User: The target is the UPF0122 protein GX114_05950 from Bacillota, and the design is an 80-residue minibinder.

Target sequence: MDVKFVEMALLYDFYGSVLTLRQQEIIDLYYMKDYSLAEIGELLGISRQAVHDNLKRAKKQLYGMEDSLGLVKRFHRDRKEWSVVLDRIAGVIDALEAEGGKEKLMAELREIMEFITQATGG

Starting binder: GSSESSSEAAIRKFIAEVKELFSRYRKIRRKALAAAEEFMEAPGDEDGEEEGEEALERAEEYQREMRALRKEIREIVDSV

Predicted complex (target, then binder):
């Protein structure tokens, strides 16, 4: 997974609504679909420089929102901190499994883990 | 036996507490995201800048509440 692709995907996921439709299209083609600036220019009927300028403005706007809101930073922090909670619950399940006869409790604990995992995933 | 029932009851209470607190966490998370969206959509004029600042303040307060709830869940999980 390309690091620039992963980071931009999060920024776009959180803040993409602040971009114009043209900016959204260009971000998607460049970062999500890995088109070159020249290819995007051909697809959209604009110059390569115009594509570059649109990307530059879009990126500035996305990072500006992150400077103000910190949602990407918080997503990474929350995922790390929730993984500690999930690991602790998994430890409880392991202890119950070693005891035997606690299948219903283990199932309920696994349900909580899945609930947290689904709700805290991106 | 009754001692096993007592231990099982403690684990079920733990399960109920974590579910309740996490449900509250999810509700506050939705409010935090809605406030962040209000900030992002605020107009650039004088009234919009004031509304944006108020939305940012609400988003930050909701984020603090989320952190407190996660810490509370962590403490419950650590006590088991």
């Amino acid at each position: 997974m390309d690091v620039k692709f992963v980071e931009m995907a999060l920024l776009y996921d959180f803040y993409g609504s602040v971009l114009t439709l043209r900016q959204q299209e260009i971000i998607d083609l460049y970062y999500m679909k890995d088109y070159s600036l020249a290819e995007i220019g051909e697809l959209l009927g604009i110059s390569r420089q115009a594509v570059h300028d649109n990307l530059k403005r879009a990126k500035k706007q996305l990072y500006g929102m992150e400077d103000s809101l910190g949602l990407v930073k918080r997503f990474h922090r929350d995922r790390k901190e929730w993984s500690v909670v999930l690991d602790r619950i998994a430890g409880v399940i392991d202890a119950l499994e070693a005891e035997g006869g606690k299948e219903k409790l283990m199932a309920e604990l696994r349900e909580i883990m899945e609930f947290i995992t689904q709700a805290t995933g991106g | 036996g009754s001692s096993e029932s007592s231990s099982e009851a403690a684990i079920r209470k733990f399960i109920a507490e974590v579910k309740e607190l996490f449900s509250r966490y999810r509700k506050i998370r939705r409010k935090a995201l809605a406030a962040a969206e209000e900030f992002m959509e605020a107009p650039g004029d004088e009234d919009g800048e004031e509304e944006g600042e108020e939305a940012l303040e609400r988003a930050e307060e909701y984020q603090r509440e989320m952190r407190a709830l996660r810490k509370e869940i962590r403490e419950i999980v650590d006590s088991v």

What is the site like?

Expert: It is a long, mostly helical surface, with hydrophobic stretches and a charged patch around target R74, R77, D78 and E81. Both binder helices lie along it. All structures and binding changes here are computed predictions, not laboratory measurements.

User: Each candidate is compared with the parent sequence, the best design so far. What does the binder mutation L33A do?

Expert: L33A is predicted to be harmless. The leucine, in the first helix, only grazes target R74, and alanine makes no lasting contact, so little seems to be lost. Without a gain, the mutation is not kept.

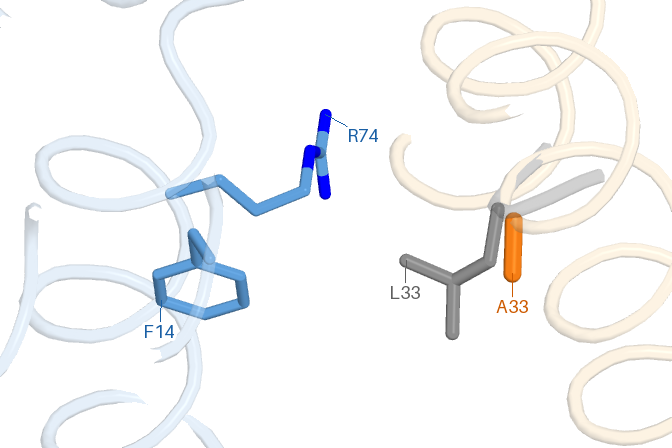
L33A near target F14 and R74, with the old side chain gray, the new one orange and target residues blue. Throughout, dashed lines are the polar contacts of just the one model drawn; the text goes by what most predictions agree on, which may be fewer bonds.

User: What about Q63D+R70M, in the second helix?

Expert: This candidate is predicted to bind better and becomes the parent sequence. Binder Q63 rests against target R74; aspartate keeps that contact and adds salt bridges to target R74 and R77. Binder M70 gives up arginine's salt bridges to target D78 and E81 but still lies against E81 and W82. A negative charge plausibly suits the arginines, and methionine the aromatic ring, but neither mutation can be credited alone.

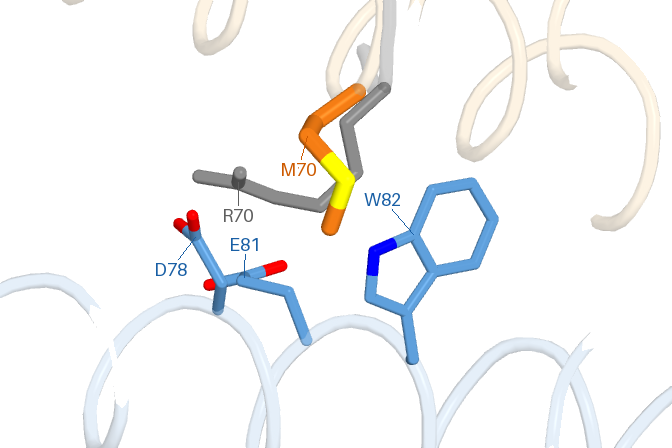
R70M beside target D78, E81 and W82.

User: And G1L?

Expert: The modelled interface is essentially unchanged, so the parent sequence stays. Neither residue at the binder's N-terminus has a steady contact with the target.

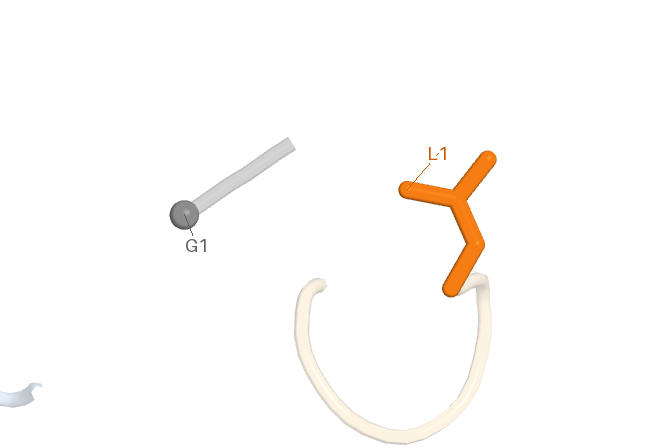
G1L, with the old binder laid onto the new pose and no target residue close enough to draw.

User: How does F39N fare?

Expert: It is expected to hurt badly and is dropped. Late in the first helix, phenylalanine spans target M65, S68 and L69, whereas asparagine reaches only L69. A small polar amide probably cannot cover this largely greasy patch.

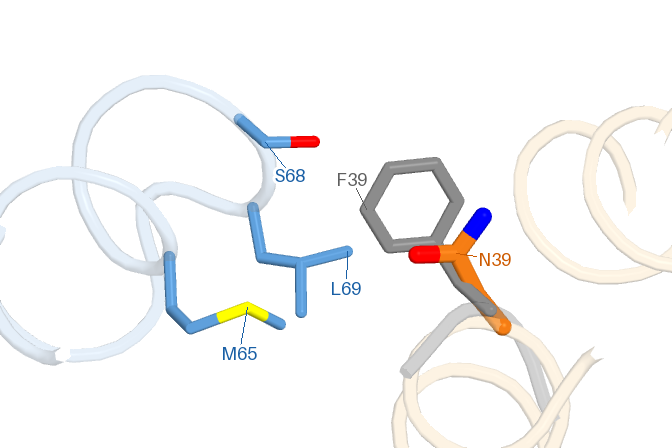
F39N with target M65, S68 and L69.

User: What happens with R29H?

Expert: Predicted binding stays about the same, and R29 remains. Histidine loses the arginine's hydrogen bond from the first helix to the backbone of target A119, which suggests that bond is dispensable.

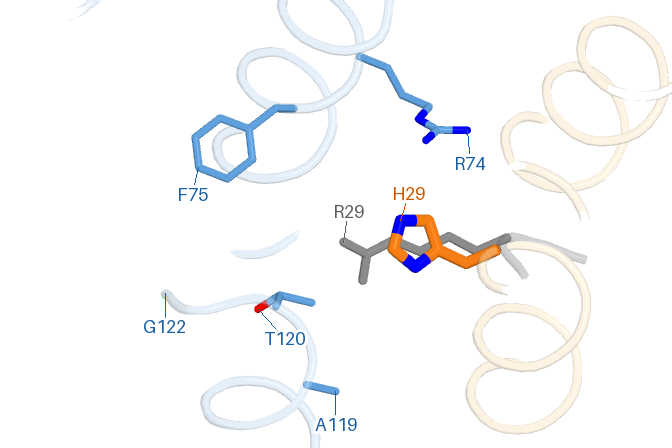
R29H near target F75, A119 and T120.

User: And F22L+D63A?

Expert: The modelled interface deteriorates sharply, so neither is kept. In the first helix, leucine retains target W82, F115 and I116 but loses the phenylalanine's reach to A119 and T120. Binder A63 still touches target R74 but cannot form the salt bridges to R74 and R77. Binder A36 also leaves target L69 and L71. Lost bulk, lost charge or both could be responsible.

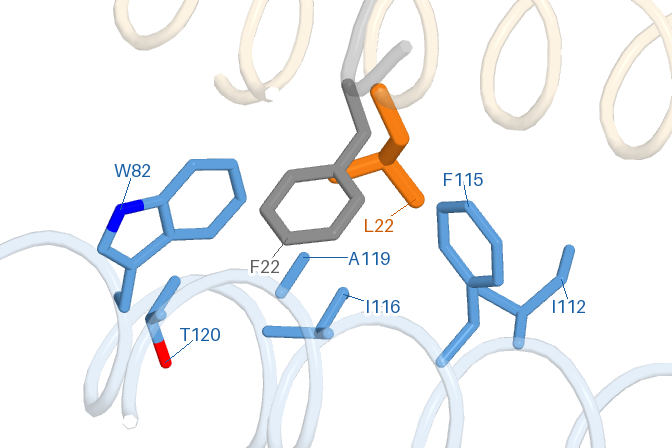
F22L among target W82, F115, I116, A119 and T120.

User: What does M70L do?

Expert: It is predicted to be harmless, though not an advance, so M70 stays. Leucine keeps methionine's contacts with target E81 and W82 and also meets D78. Either nonpolar side chain seems to fit.

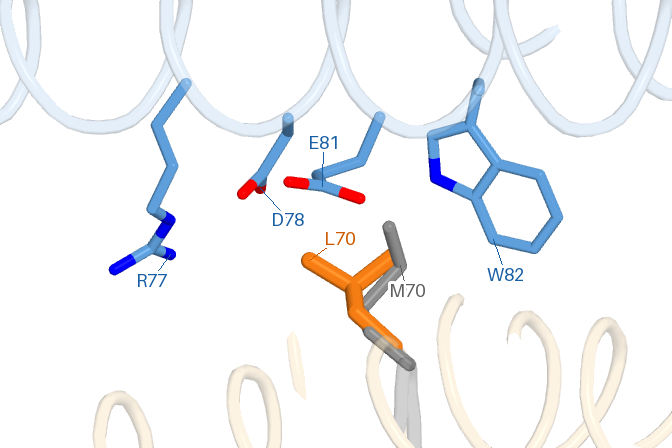
M70L beside target R77, D78, E81 and W82.

User: How about M40F?

Expert: This candidate is predicted to bind far worse and is set aside. Near the end of the first helix, methionine nestles against target Y15, V18 and L69. Phenylalanine keeps V18 but trades the others for target M65. Both are hydrophobic, so shape is the likely issue: a flexible chain may settle where a rigid ring cannot.

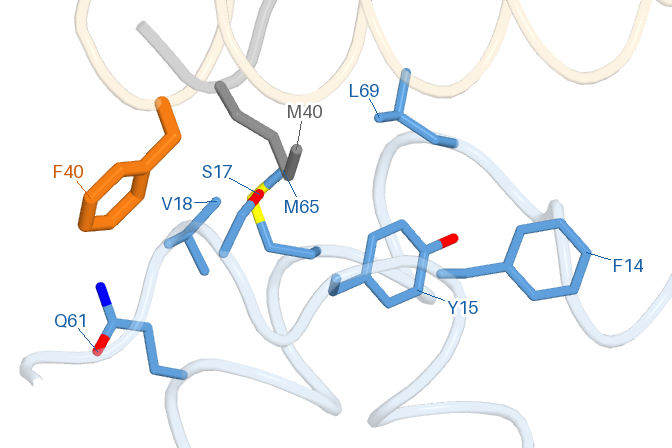
M40F among target Y15, V18, M65 and L69.

User: And I11V, early in the first helix?

Expert: No real change is expected, and I11 is retained. Valine touches target L96, L105 and L109 as isoleucine does, plus V92, so this hydrophobic cluster appears to accept a slightly smaller side chain.

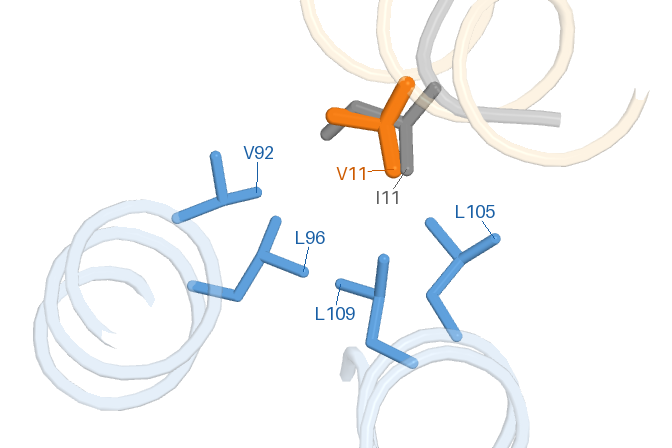
I11V with target V92, L96, L105 and L109.

User: What about I11K at the same position?

Expert: I11K is predicted to be harmful and is not adopted. Lysine still reaches target L96 and L105 but loses L109, while binder F14 parts from target I89. Since valine is tolerated, the likely problem is placing a charge among leucines.

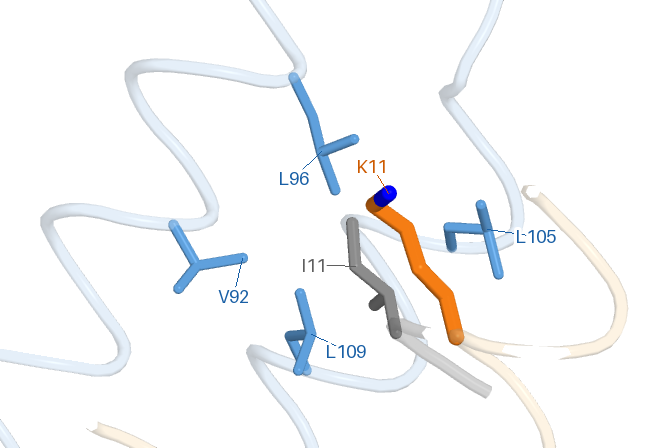
I11K with target V92, L96, L105 and L109.

User: How does Y25W fare?

Expert: The modelled interface improves, and Y25W joins the parent sequence. Midway along the first helix, tyrosine hydrogen-bonds to target D78 and W82 and leans on W82. Tryptophan gives up those bonds but lies against target D78, W82 and T120. Its broader ring may more than repay the lost polar interactions.

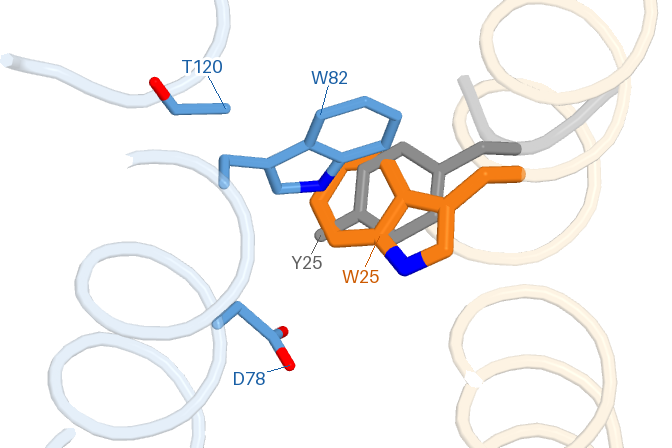
Y25W beside target D78, W82 and T120.

User: And M70K?

Expert: It is expected to hurt, so methionine stays. Lysine forms a salt bridge with target E81 but loses methionine's contact with target W82. Because leucine keeps that contact and is tolerated, nonpolar contact with the ring seems more valuable here than pairing charges.

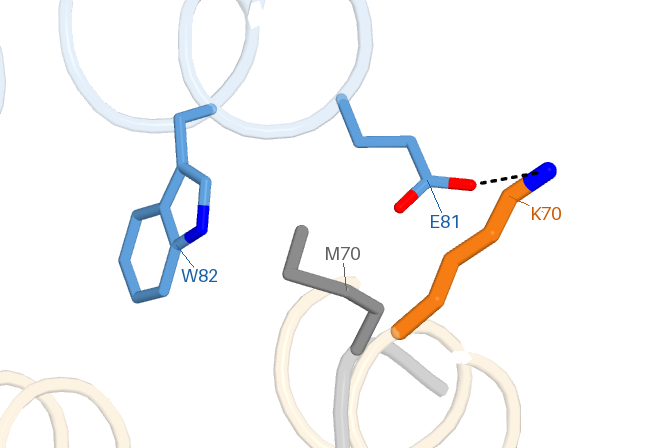
M70K beside target E81 and W82.

User: What does S2N+E37R do?

Expert: The pair is predicted to be neutral and is not carried forward. Binder position 2, in the opening loop, has no stable target contact either way. In the first helix, E37 has none either, and arginine merely brushes target S17.

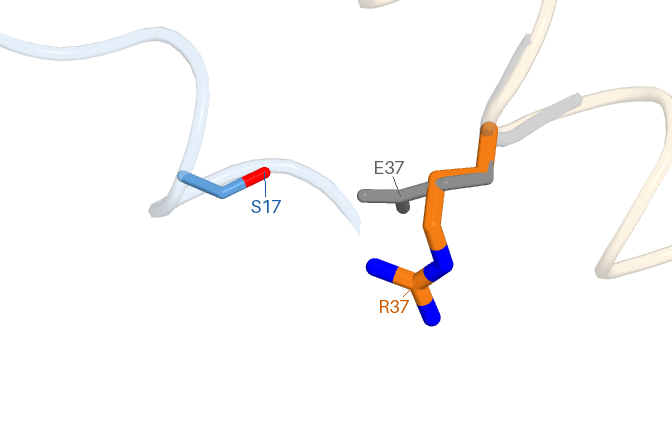
E37R near target S17.

User: What about F22Y+I73Y?

Expert: This candidate is predicted to bind worse and is discarded. Binder Y22 keeps the phenylalanine's contacts with target W82, F115, I116 and A119, adding a hydrogen bond to the F115 backbone. In the second helix, Y73 loses isoleucine's hold on target W82 and V85. The salt bridge from binder R12 to target E108 also goes. The contacts cast suspicion on I73Y, but neither mutation is tested alone.

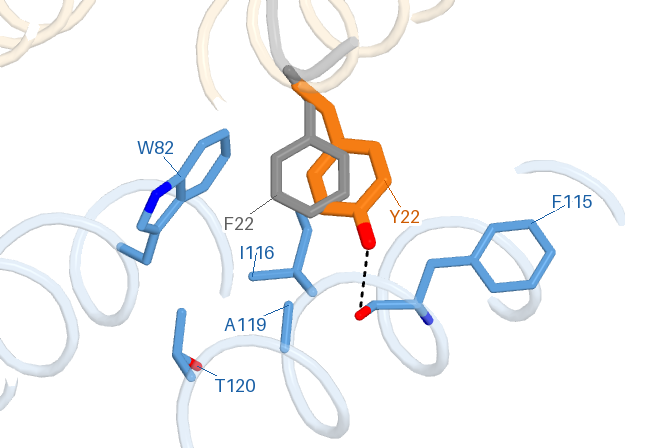
F22Y among target W82, F115, I116 and A119.

User: And E8Q?

Expert: It is expected to make little difference, so E8 stays. Near the start of the first helix, glutamate touches target K102 and L105, and glutamine only K102. The negative charge appears unimportant here.

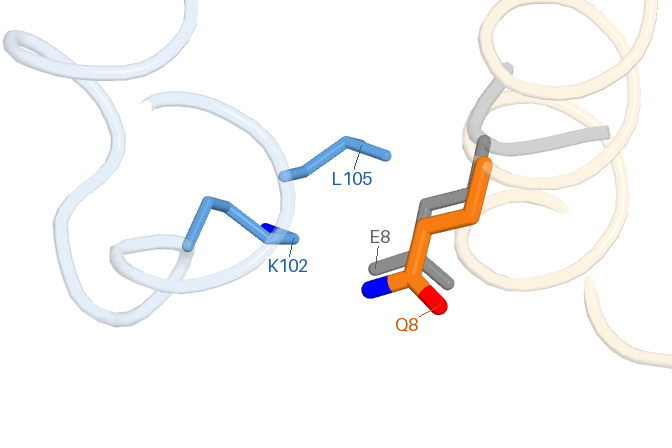
E8Q near target K102 and L105.

User: How does S7W+R26L fare?

Expert: The modelled interface neither improves nor deteriorates, and the parent sequence stands. Both sit in the first helix. Tryptophan reaches target L96 and E99, where serine has no steady contact, while leucine exchanges arginine's contact with target F115 for A119. The contacts do not explain why the added bulk brings no gain.

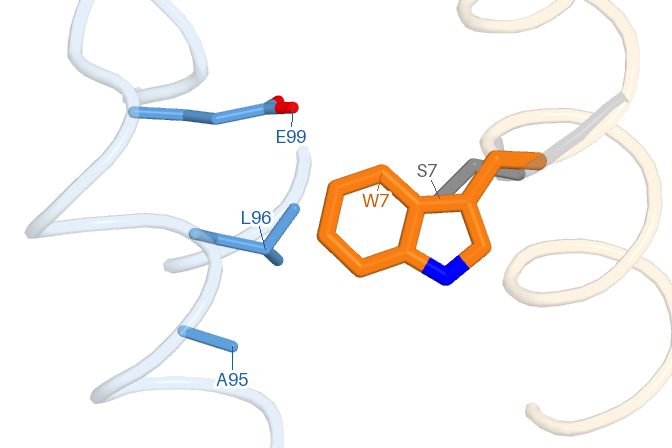
S7W near target A95, L96 and E99.

User: Which design is best overall?

Expert: The one carrying Y25W+Q63D+R70M. It is predicted to bind far better than the start, and its interface is modelled with confidence.

Its sequence: GSSESSSEAAIRKFIAEVKELFSRWRKIRRKALAAAEEFMEAPGDEDGEEEGEEALERAEEYDREMRALMKEIREIVDSV

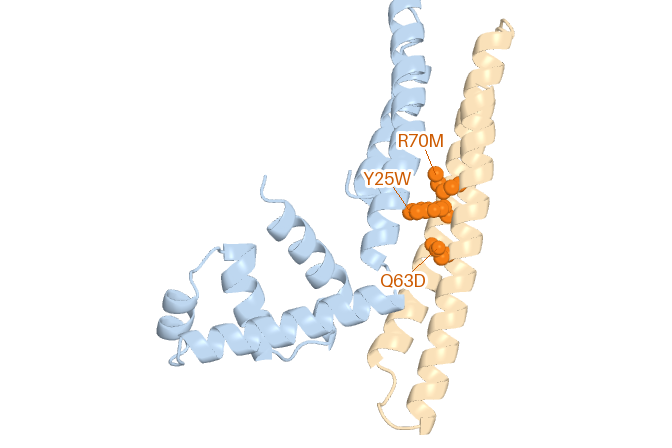
The whole final complex, target pale blue and binder pale orange, with the Y25W+Q63D+R70M side chains as orange spheres.

User: What does this target want from a binder?

Expert: The predictions favor well-fitted hydrophobic side chains along the whole site. At one end, binder position 11 suits isoleucine or valine against target L96 and L105. At the other, binder F39 and flexible M40 cover the patch around target Y15, M65 and L69.

In the middle, they favor surrounding target W82 with tryptophan at binder position 25 and methionine or leucine at 70. Binder F22 and I73 also look worth keeping, as does D63 facing target R74 and R77, though that evidence comes only from paired mutations.

The changes tried at binder positions 1, 2, 7, 8, 26, 29, 33 and 37 matter little. The predictions argue against lysine at 11 or 70, and most strongly against a small polar residue at 39 or a rigid aromatic ring at 40.